Researcher: The target is chlorite dismutase, with this sequence: MAACRRAQQLALHRARREAAARGRAAGLGRLEATSAALIPIRKSQAWWELTQEERRRIFEDRSHHIASSLRFLPAIARQLYHCRDLGGPFDFLTWFEFAPAHASLFEELVAMLRRTEEWTYVEREVDVRVVKEVLSA

The starting design is a 65-residue minibinder: QSRYAVWLVTIYDRERGETFSFVIGADDDDDDDDDDDEEEEEVRVPLEAVKKILEVIQERYLRNQ

Computed backbone of the complex, before any changes:
């Protein structure tokens, strides 16, 4: 563990703060986050006919809207998956988790996502809601 | 006395106007480990539950064509 590891540790510390603000701290198994949603989507052929640069711009627009709205973070944790890892007829999955008290804030976030340019390319969407309960037997 | 977690899942298929609910057990049979070599974006998301949900969607809503 050399001196260059020390410099890497400082950079990693800053990166972890940003990751914790966006993902881990907000959605990493927080006890109060007993509500979740899974939203699989399939995109239309028009999406796949775009160039990579055009898709990147659309993703950046979505990311800017999410990042510029501090009221969703850290309350709503969001995780994106490519379906090749999970199989199935969808292209992408997004997992959200949050405290039940933030359910209306979650609905605002999803409504904002549905107004993005990206969402004009969504042809199939499923809305899955999940509640975690602890039972005693 | 024992305590265990379950997940109450409700699927809304807006295109078909259908709703279906089911339960998944959420005990630690997933063998989820904090020291996974690959810290993936899915940390602590129960991958087995997501796979089950996708199977239900595929069986119930996509095969109806």
């Amino acid at each position: 563990m050399a001196a260059c590891r020390r410099a890497q540790q400082l950079a990693l510390h800053r990166a972890r703060r940003e990751a914790a603000a966006r993902g881990r701290a907000a959605g990493l198994g927080r006890l109060e986050a007993t509500s979740a949603a899974l939203i699989p989507i399939r995109k239309s052929q028009a999406w796949w006919e775009l160039t990579q640069e055009e898709r990147r711009r659309i993703f950046e627009d979505r990311s800017h809207h999410i990042a510029s709205s501090l009221r969703f973070l850290p309350a709503i944790a969001r995780q994106l998956y490519h379906c090749r890892d999970l199989g199935g007829p969808f292209d992408f999955l997004t997992w959200f988790e949050f405290a039940p008290a933030h359910a209306s804030l979650f609905e605002e976030l999803v409504a904002m996502l549905r107004r993005t340019e990206e969402w004009t390319y969504v042809e199939r969407e499923v809305d899955v809601r999940v509640v975690k309960e602890v039972l005693s037997a | 006395q024992s305590r265990y977690a379950v997940w109450l899942v409700t699927i809304y298929d807006r295109e078909r106007g259908e709703t279906f609910s089911f339960v998944i057990g959420a005990d630690d049979d997933d063998d989820d480990d904090d020291d996974d070599d690959e810290e993936e974006e899915e940390v602590r998301v129960p991958l087995e539950a997501v796979k089950k949900i996708l199977e239900v969607i595929q069986e119930r809503y996509l095969r109806n064509q």

How does it sit on the target?

Modeller: All the structures and binding effects here are computed predictions, not laboratory measurements. The binder's first strand pairs with the target's last strand through backbone hydrogen bonds, from target Asp127 to Ala137. Binder Asp13 and Glu15 form salt bridges with target Arg124. The binder's helix covers a largely nonpolar surface that includes target Leu38, Pro89, Phe90, Leu93 and Trp95. This is our initial working design, the one each variant is compared with until something improves on it.

Researcher: What happens with R44Q and L54V?

Modeller: That variant is predicted to bind worse. In the starting binder, loop residue Arg44 rests against target Leu28, and helix residue Leu54 against target Leu86 and Leu93. Valine is shorter and less suited to a helix, which may matter, but the variant has no reliable placement from which to read new contacts.

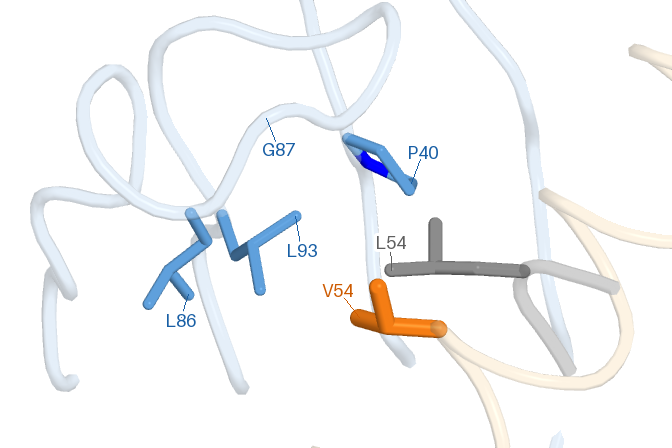
L54V near target Pro40, Leu86 and Leu93, with the old side chain gray, the new one orange and target residues blue. Here and below, any dashes link polar atoms that lie close in one sampled model; only those that persist from model to model count as bonds in the text.

Researcher: And L54E with Y61R?

Modeller: The predicted effect is strongly negative, and the binder's position becomes uncertain. Glutamate would bring a charge to the target leucines that binder Leu54 touches. Further along the helix, Tyr61 grazes target Arg124, which could repel an arginine. Either replacement might be responsible.

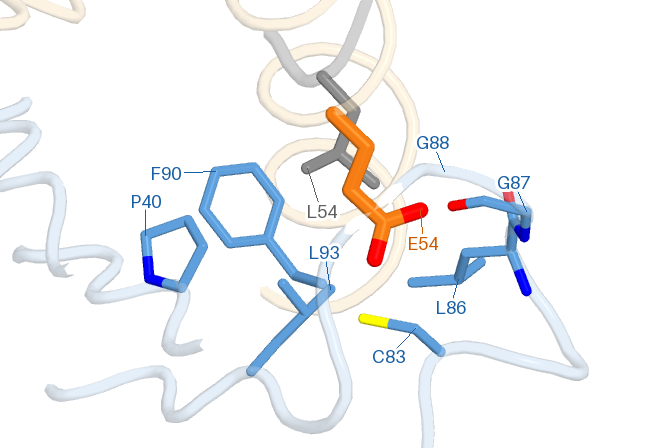
L54E laid onto the earlier pose, near target Leu86, Phe90 and Leu93.

Researcher: What about R3E and E42N?

Modeller: Predicted binding is essentially unchanged, so neither is kept. Strand position 3 lies against target Val134 with either charge, suggesting that charge matters little there. Loop position 42 goes from no lasting contact to brushing target Gly29. Elsewhere, binder Asp36 gains a salt bridge with target Arg17, while binder Arg44 approaches the like charge of target Arg16.

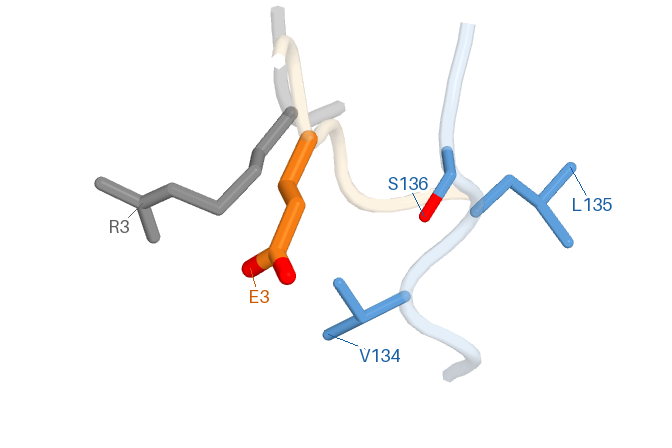
R3E beside target Val134, Leu135 and Ser136, with the old binder laid onto the new pose.

Researcher: How do Y12L and L62K fare?

Modeller: The calculation disfavors them. Binder Leu12 keeps the strand's backbone bond to target Asp127 but lacks the tyrosine's packing against target Arg129. In the helix, Lys62 gives up the leucine's contacts with target Pro89 and Phe90. Both losses plausibly count, although binder Leu54 gains contact with target Pro40.

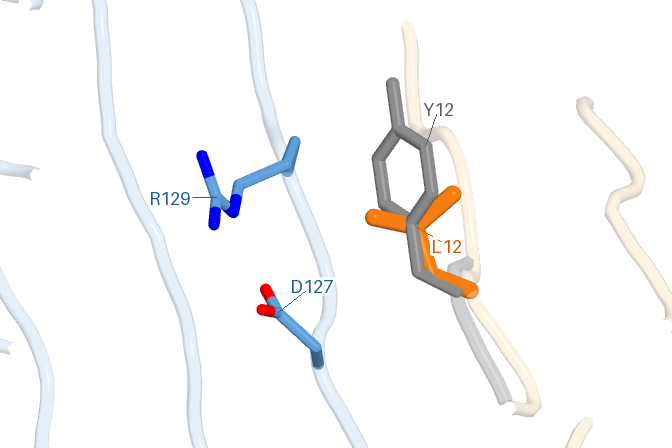
Y12L with target Asp127 and Arg129.

Researcher: What do E42S and I53V do?

Modeller: They are predicted to weaken binding, and no dependable pose emerges. Binder Glu42 has no regular partner to lose, whereas helix residue Ile53 sits against target Leu38 and Val128. Trimming that nonpolar side chain is a reasonable suspect, though unproven.

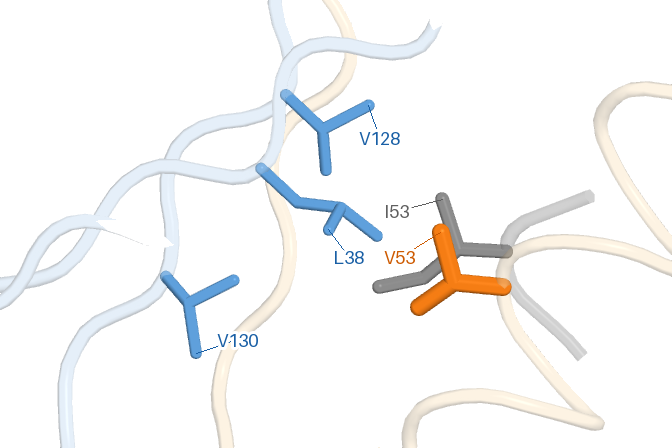
I53V with target Leu38, Val128 and Val130.

Researcher: And V43G with V50Q?

Modeller: This variant is predicted to bind far better and becomes the working design. In the helix, Gln50 keeps the valine's contact with target Trp95, and its longer, polar side chain adds a hydrogen bond to target Arg16. Loop position 43, previously free of lasting contacts, now skims target Leu31, Ala33 and Thr34.

The binder also shifts. Its strand gains packing on target Thr34, Glu133 and Ala137, while its Ile53 and Leu54 lose some. Glycine's flexibility may permit this, but the two replacements cannot be credited separately.

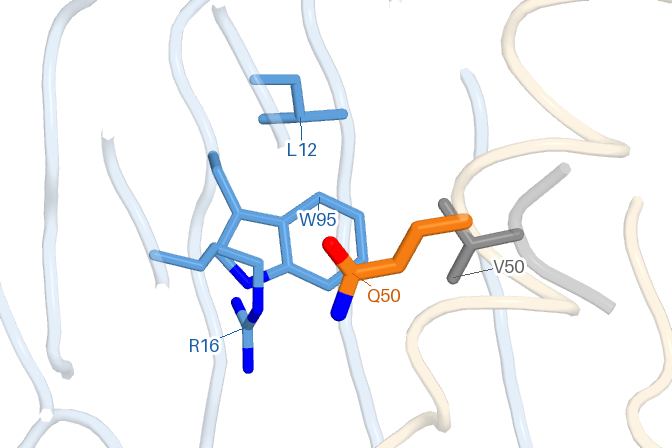
V50Q with target Leu12, Arg16 and Trp95, the old binder laid onto the new pose.

Researcher: From there, what about E15K and E55K?

Modeller: The calculation strongly disfavors the pair. Loop residue Glu15 has a salt bridge with target Arg124, and helix residue Glu55 lightly touches target Gln9. Neither lysine holds a contact, and the binder moves, losing some strand packing. Reversing the charge beside that arginine is the likelier cause.

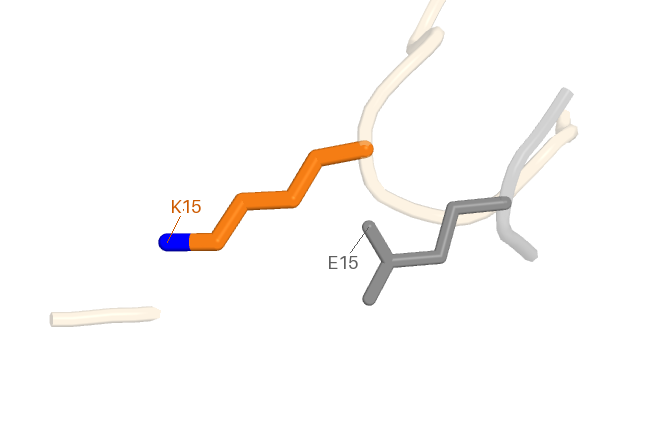
E15K with the old binder laid onto the new pose and no target residue near enough to draw.

Researcher: What comes of E55D and Y61R?

Modeller: Binding is predicted to be much worse, with no trustworthy pose. Binder Glu55 is peripheral, but Tyr61 now lies against target Pro89, Phe90 and Val126. Arginine would put a positive charge in place of that ring, near target Arg124. Both variants containing Y61R fare badly, though neither isolates it.

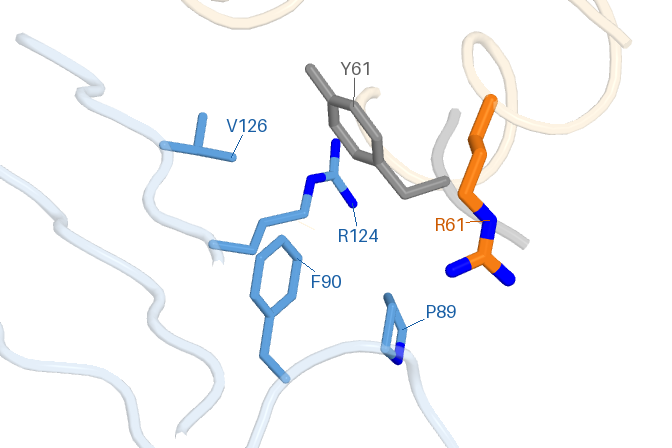
Y61R with target Pro89, Phe90, Arg124 and Val126.

Researcher: Suppose E55D comes with I57Y instead?

Modeller: The predicted effect is large and negative. Binder Asp55 loses the faint contact with target Gln9. In the helix, Tyr57 keeps the isoleucine's contact with target Phe90, reaches target Val126 and hydrogen-bonds to target Arg124. Yet the binder shifts, and its Trp7, Leu8 and Val45 lose packing. Accommodating the larger ring may cost more than the local gains repay.

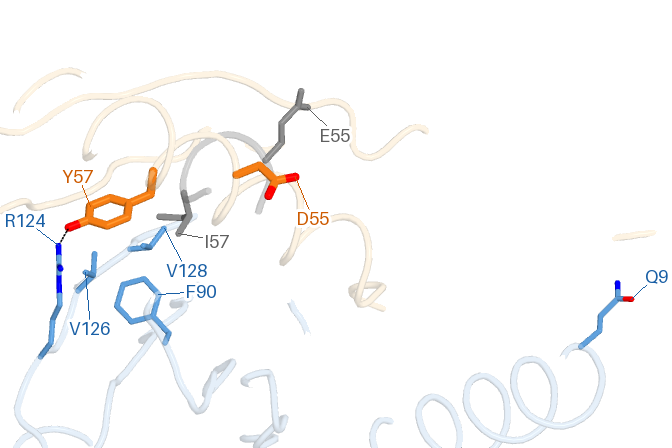
I57Y and E55D with target Gln9, Phe90, Arg124 and Val126.

Researcher: How about Y4W and L54P?

Modeller: That variant is predicted to bind far worse and cannot be placed reliably. Strand residue Tyr4 lies against target Leu135 and Ala137, where tryptophan might fit differently. Binder Leu54 now only brushes target Gln8 and Leu93, but proline lacks the backbone hydrogen a helix needs, so it could disturb the fold itself.

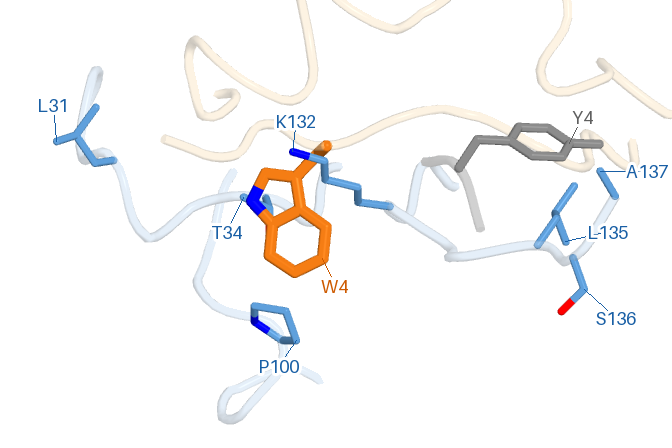
Y4W laid onto the earlier pose, near target Lys132, Leu135 and Ala137.

Researcher: And V6N with L8F?

Modeller: They are heavily disfavored by the calculation. Both strand positions keep their backbone bonds, but binder Asn6 loses the valine's packing on target Glu133 and Leu135, and binder Phe8 loses the leucine's on target Val131. The bond between binder Ser2 and target Ala137 also goes. Strand pairing seems to need well-fitting side chains too.

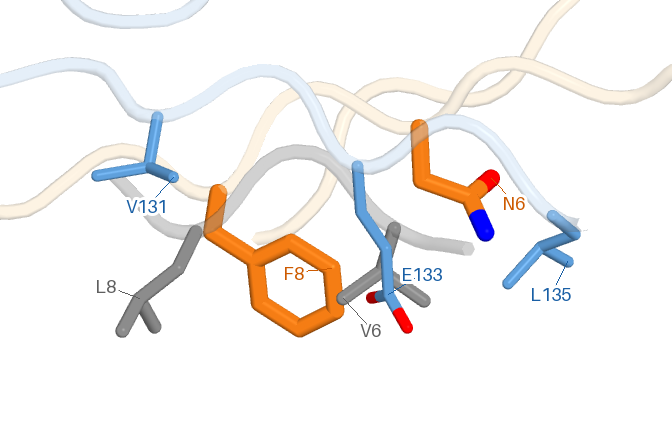
V6N and L8F with target Val131, Glu133 and Leu135.

Researcher: What do E15Q and E42R give?

Modeller: The predicted effect is positive, and both enter the working design. Binder Gln15 gives up the salt bridge but still packs against target Arg124, hydrogen-bonding to it and to the backbone of target Glu123 and Glu125. An amide can both donate and accept hydrogen bonds, which may explain the gain. Position 42 merely grazes target Leu31 before and after, though a contribution cannot be excluded.

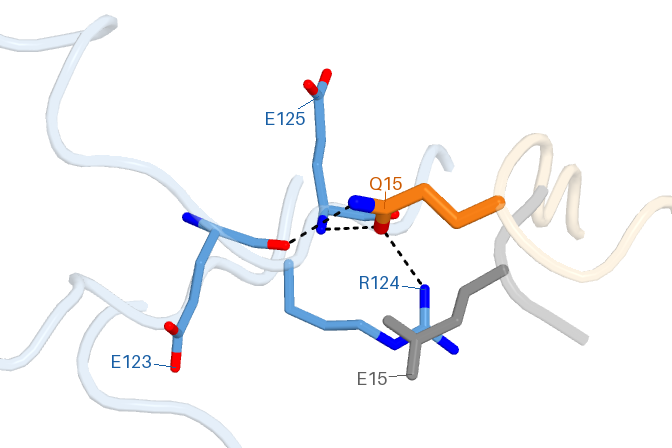
E15Q with target Glu123, Arg124 and Glu125.

Researcher: What about V6W and Q50L?

Modeller: Predicted binding is much worse. Binder Leu50 retains contact with target Trp95 and adds target Leu38, but binder Trp6 keeps only its backbone bond, losing the valine's packing. The binder shifts, and its residues 2 to 4 lose contacts with the target's tail. As with asparagine, replacing Val6 coincides with a frayed strand end, suggesting that a compact nonpolar residue fits there.

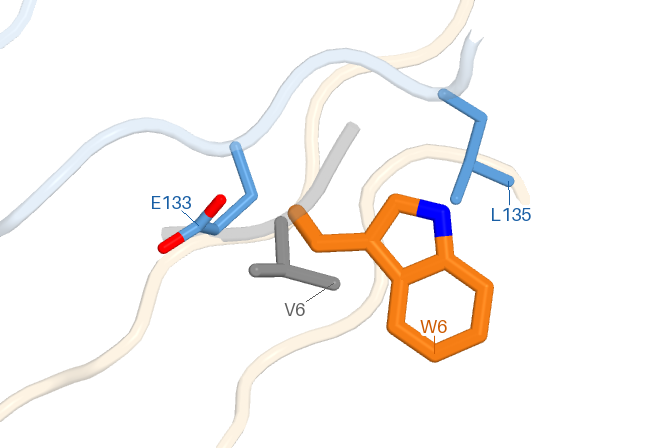
V6W with target Glu133 and Leu135, the old binder laid onto the new pose.

Researcher: And A5N with D35G?

Modeller: The predicted effect is neutral, so the working design stays. On the strand, Asn5 packs against target Lys132, which alanine touches only lightly, while binder Tyr4 loses contact with target Ala137. Loop position 35 has no lasting contact either way.

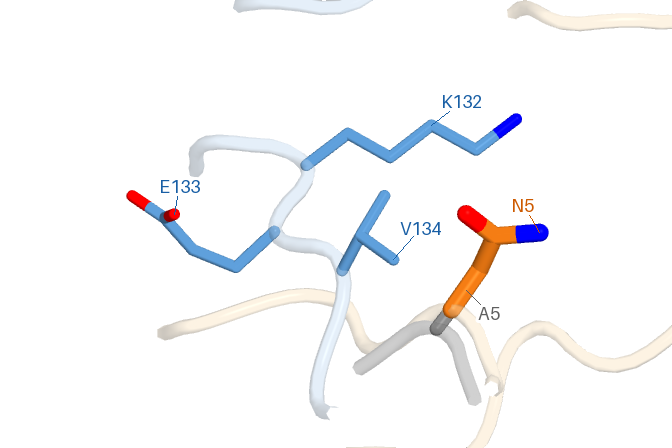
A5N with target Lys132, Glu133 and Val134.

Researcher: How do S2R and Y61E turn out?

Modeller: The calculation favors them, and both are carried forward. Strand position 2 simply keeps its backbone bond to target Ala137. Binder Glu61 loses the tyrosine's contact with target Val126, but stays against target Pro89 and Phe90 and forms salt bridges with target Arg42 and Arg124. Binder Ile57 and Gln58 gain packing too. A preference for negative charge here would also fit both Y61R results, although position 61 never changes alone.

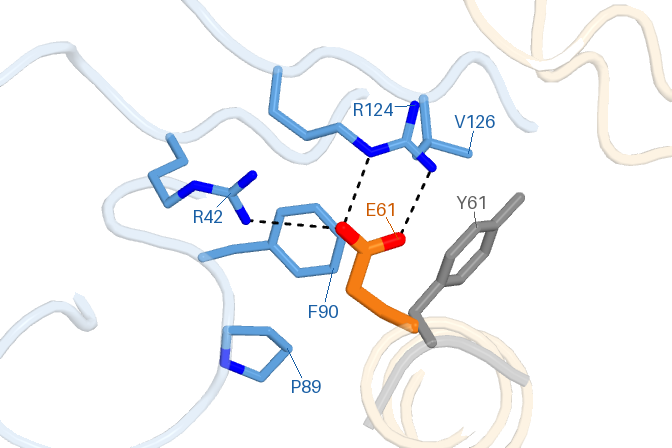
Y61E with target Arg42, Pro89, Phe90 and Arg124.

Researcher: What happens with I11K and Q15G?

Modeller: The variant is predicted to bind far worse, and its placement is unresolved. Lysine would put a charge where strand residue Ile11 meets target Val128. Glycine removes the side chain through which binder Gln15 bonds to target residues 123 to 125. Either could be costly.

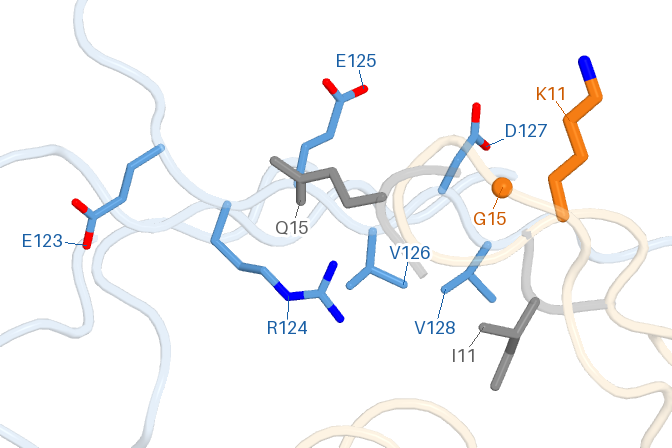
I11K and Q15G laid onto the earlier pose, beside target Glu123 through Val128.

Researcher: And V9A with L54Y?

Modeller: The predicted effect is negative. Binder Tyr54 adds target Phe90 to the leucine's contact with target Leu93. On the strand, however, Ala9 hardly reaches target Val130, which valine packs against, and binder Trp7 and Leu8 each lose packing. The strand's losses may outweigh the helix's gains.

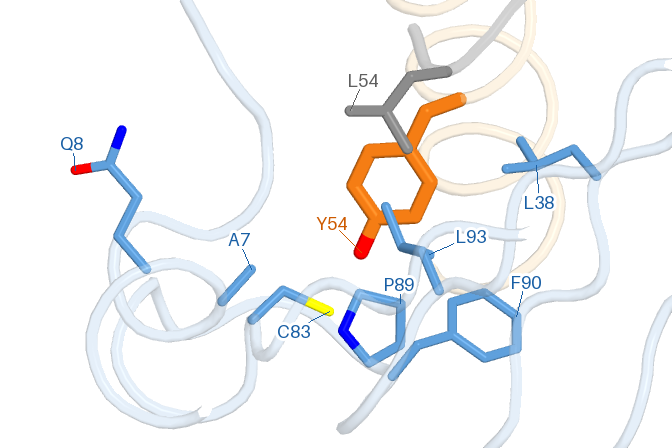
L54Y with target Leu38, Pro89, Phe90 and Leu93.

Researcher: What about L8Y and K51R?

Modeller: That pair is predicted to bind worse. Helix position 51 has no lasting contact with either side chain. Binder Tyr8 keeps its backbone bond but, like phenylalanine, loses the leucine's packing on target Val131, and binder residues 5 to 7 lose contacts too. An aromatic ring appears to fit poorly here.

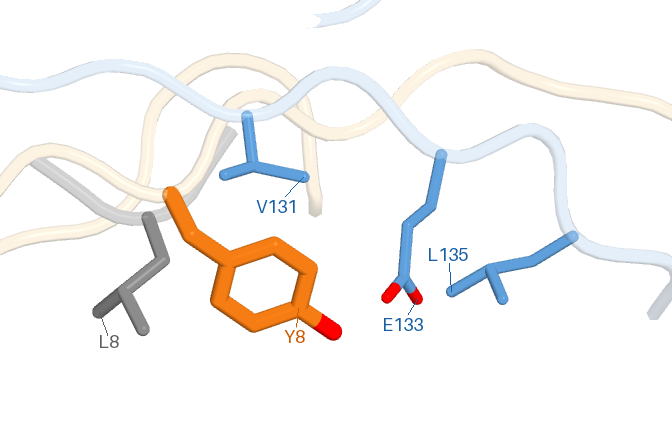
L8Y with target Val131, Glu133 and Leu135.

Researcher: Which design comes out best overall?

Modeller: The one carrying S2R, E15Q, E42R, V43G, V50Q and Y61E. It is predicted to bind far better than the start, with a confidently modelled interface. Its sequence is: QRRYAVWLVTIYDRQRGETFSFVIGADDDDDDDDDDDEEEERGRVPLEAQKKILEVIQERELRNQ

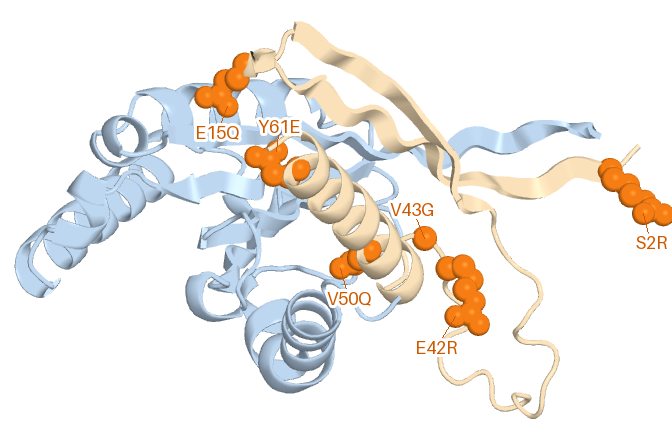
The whole final complex, with the target pale blue, the binder pale orange and side chains that differ from the start as orange spheres.

Researcher: So what does this target want from a binder?

Modeller: The predictions favor a strand paired along target residues 127 to 137 and supported by nonpolar side chains: binder Val6, Leu8, Val9 and Ile11, with aromatics at 4, 7 and 12. On the helix, they favor Leu54, Ile57 and Leu62 against the patch around target Pro89, Phe90 and Leu93. Binder Gln50 on target Trp95 is favored together with Gly43, although its hydrogen bond to target Arg16 does not persist. Around target Arg124, the preferred partners are polar: binder Asp13, an amide at 15 and an acid at 61.

Because replacements come in pairs, these individual preferences are inferences. The predictions argue against positive charge at binder positions 11, 15, 61 and 62, asparagine or tryptophan at 6, aromatic rings at 8 and 57, and proline or an acid at 54. They also disfavor new helix contacts that come at the expense of the strand's packing.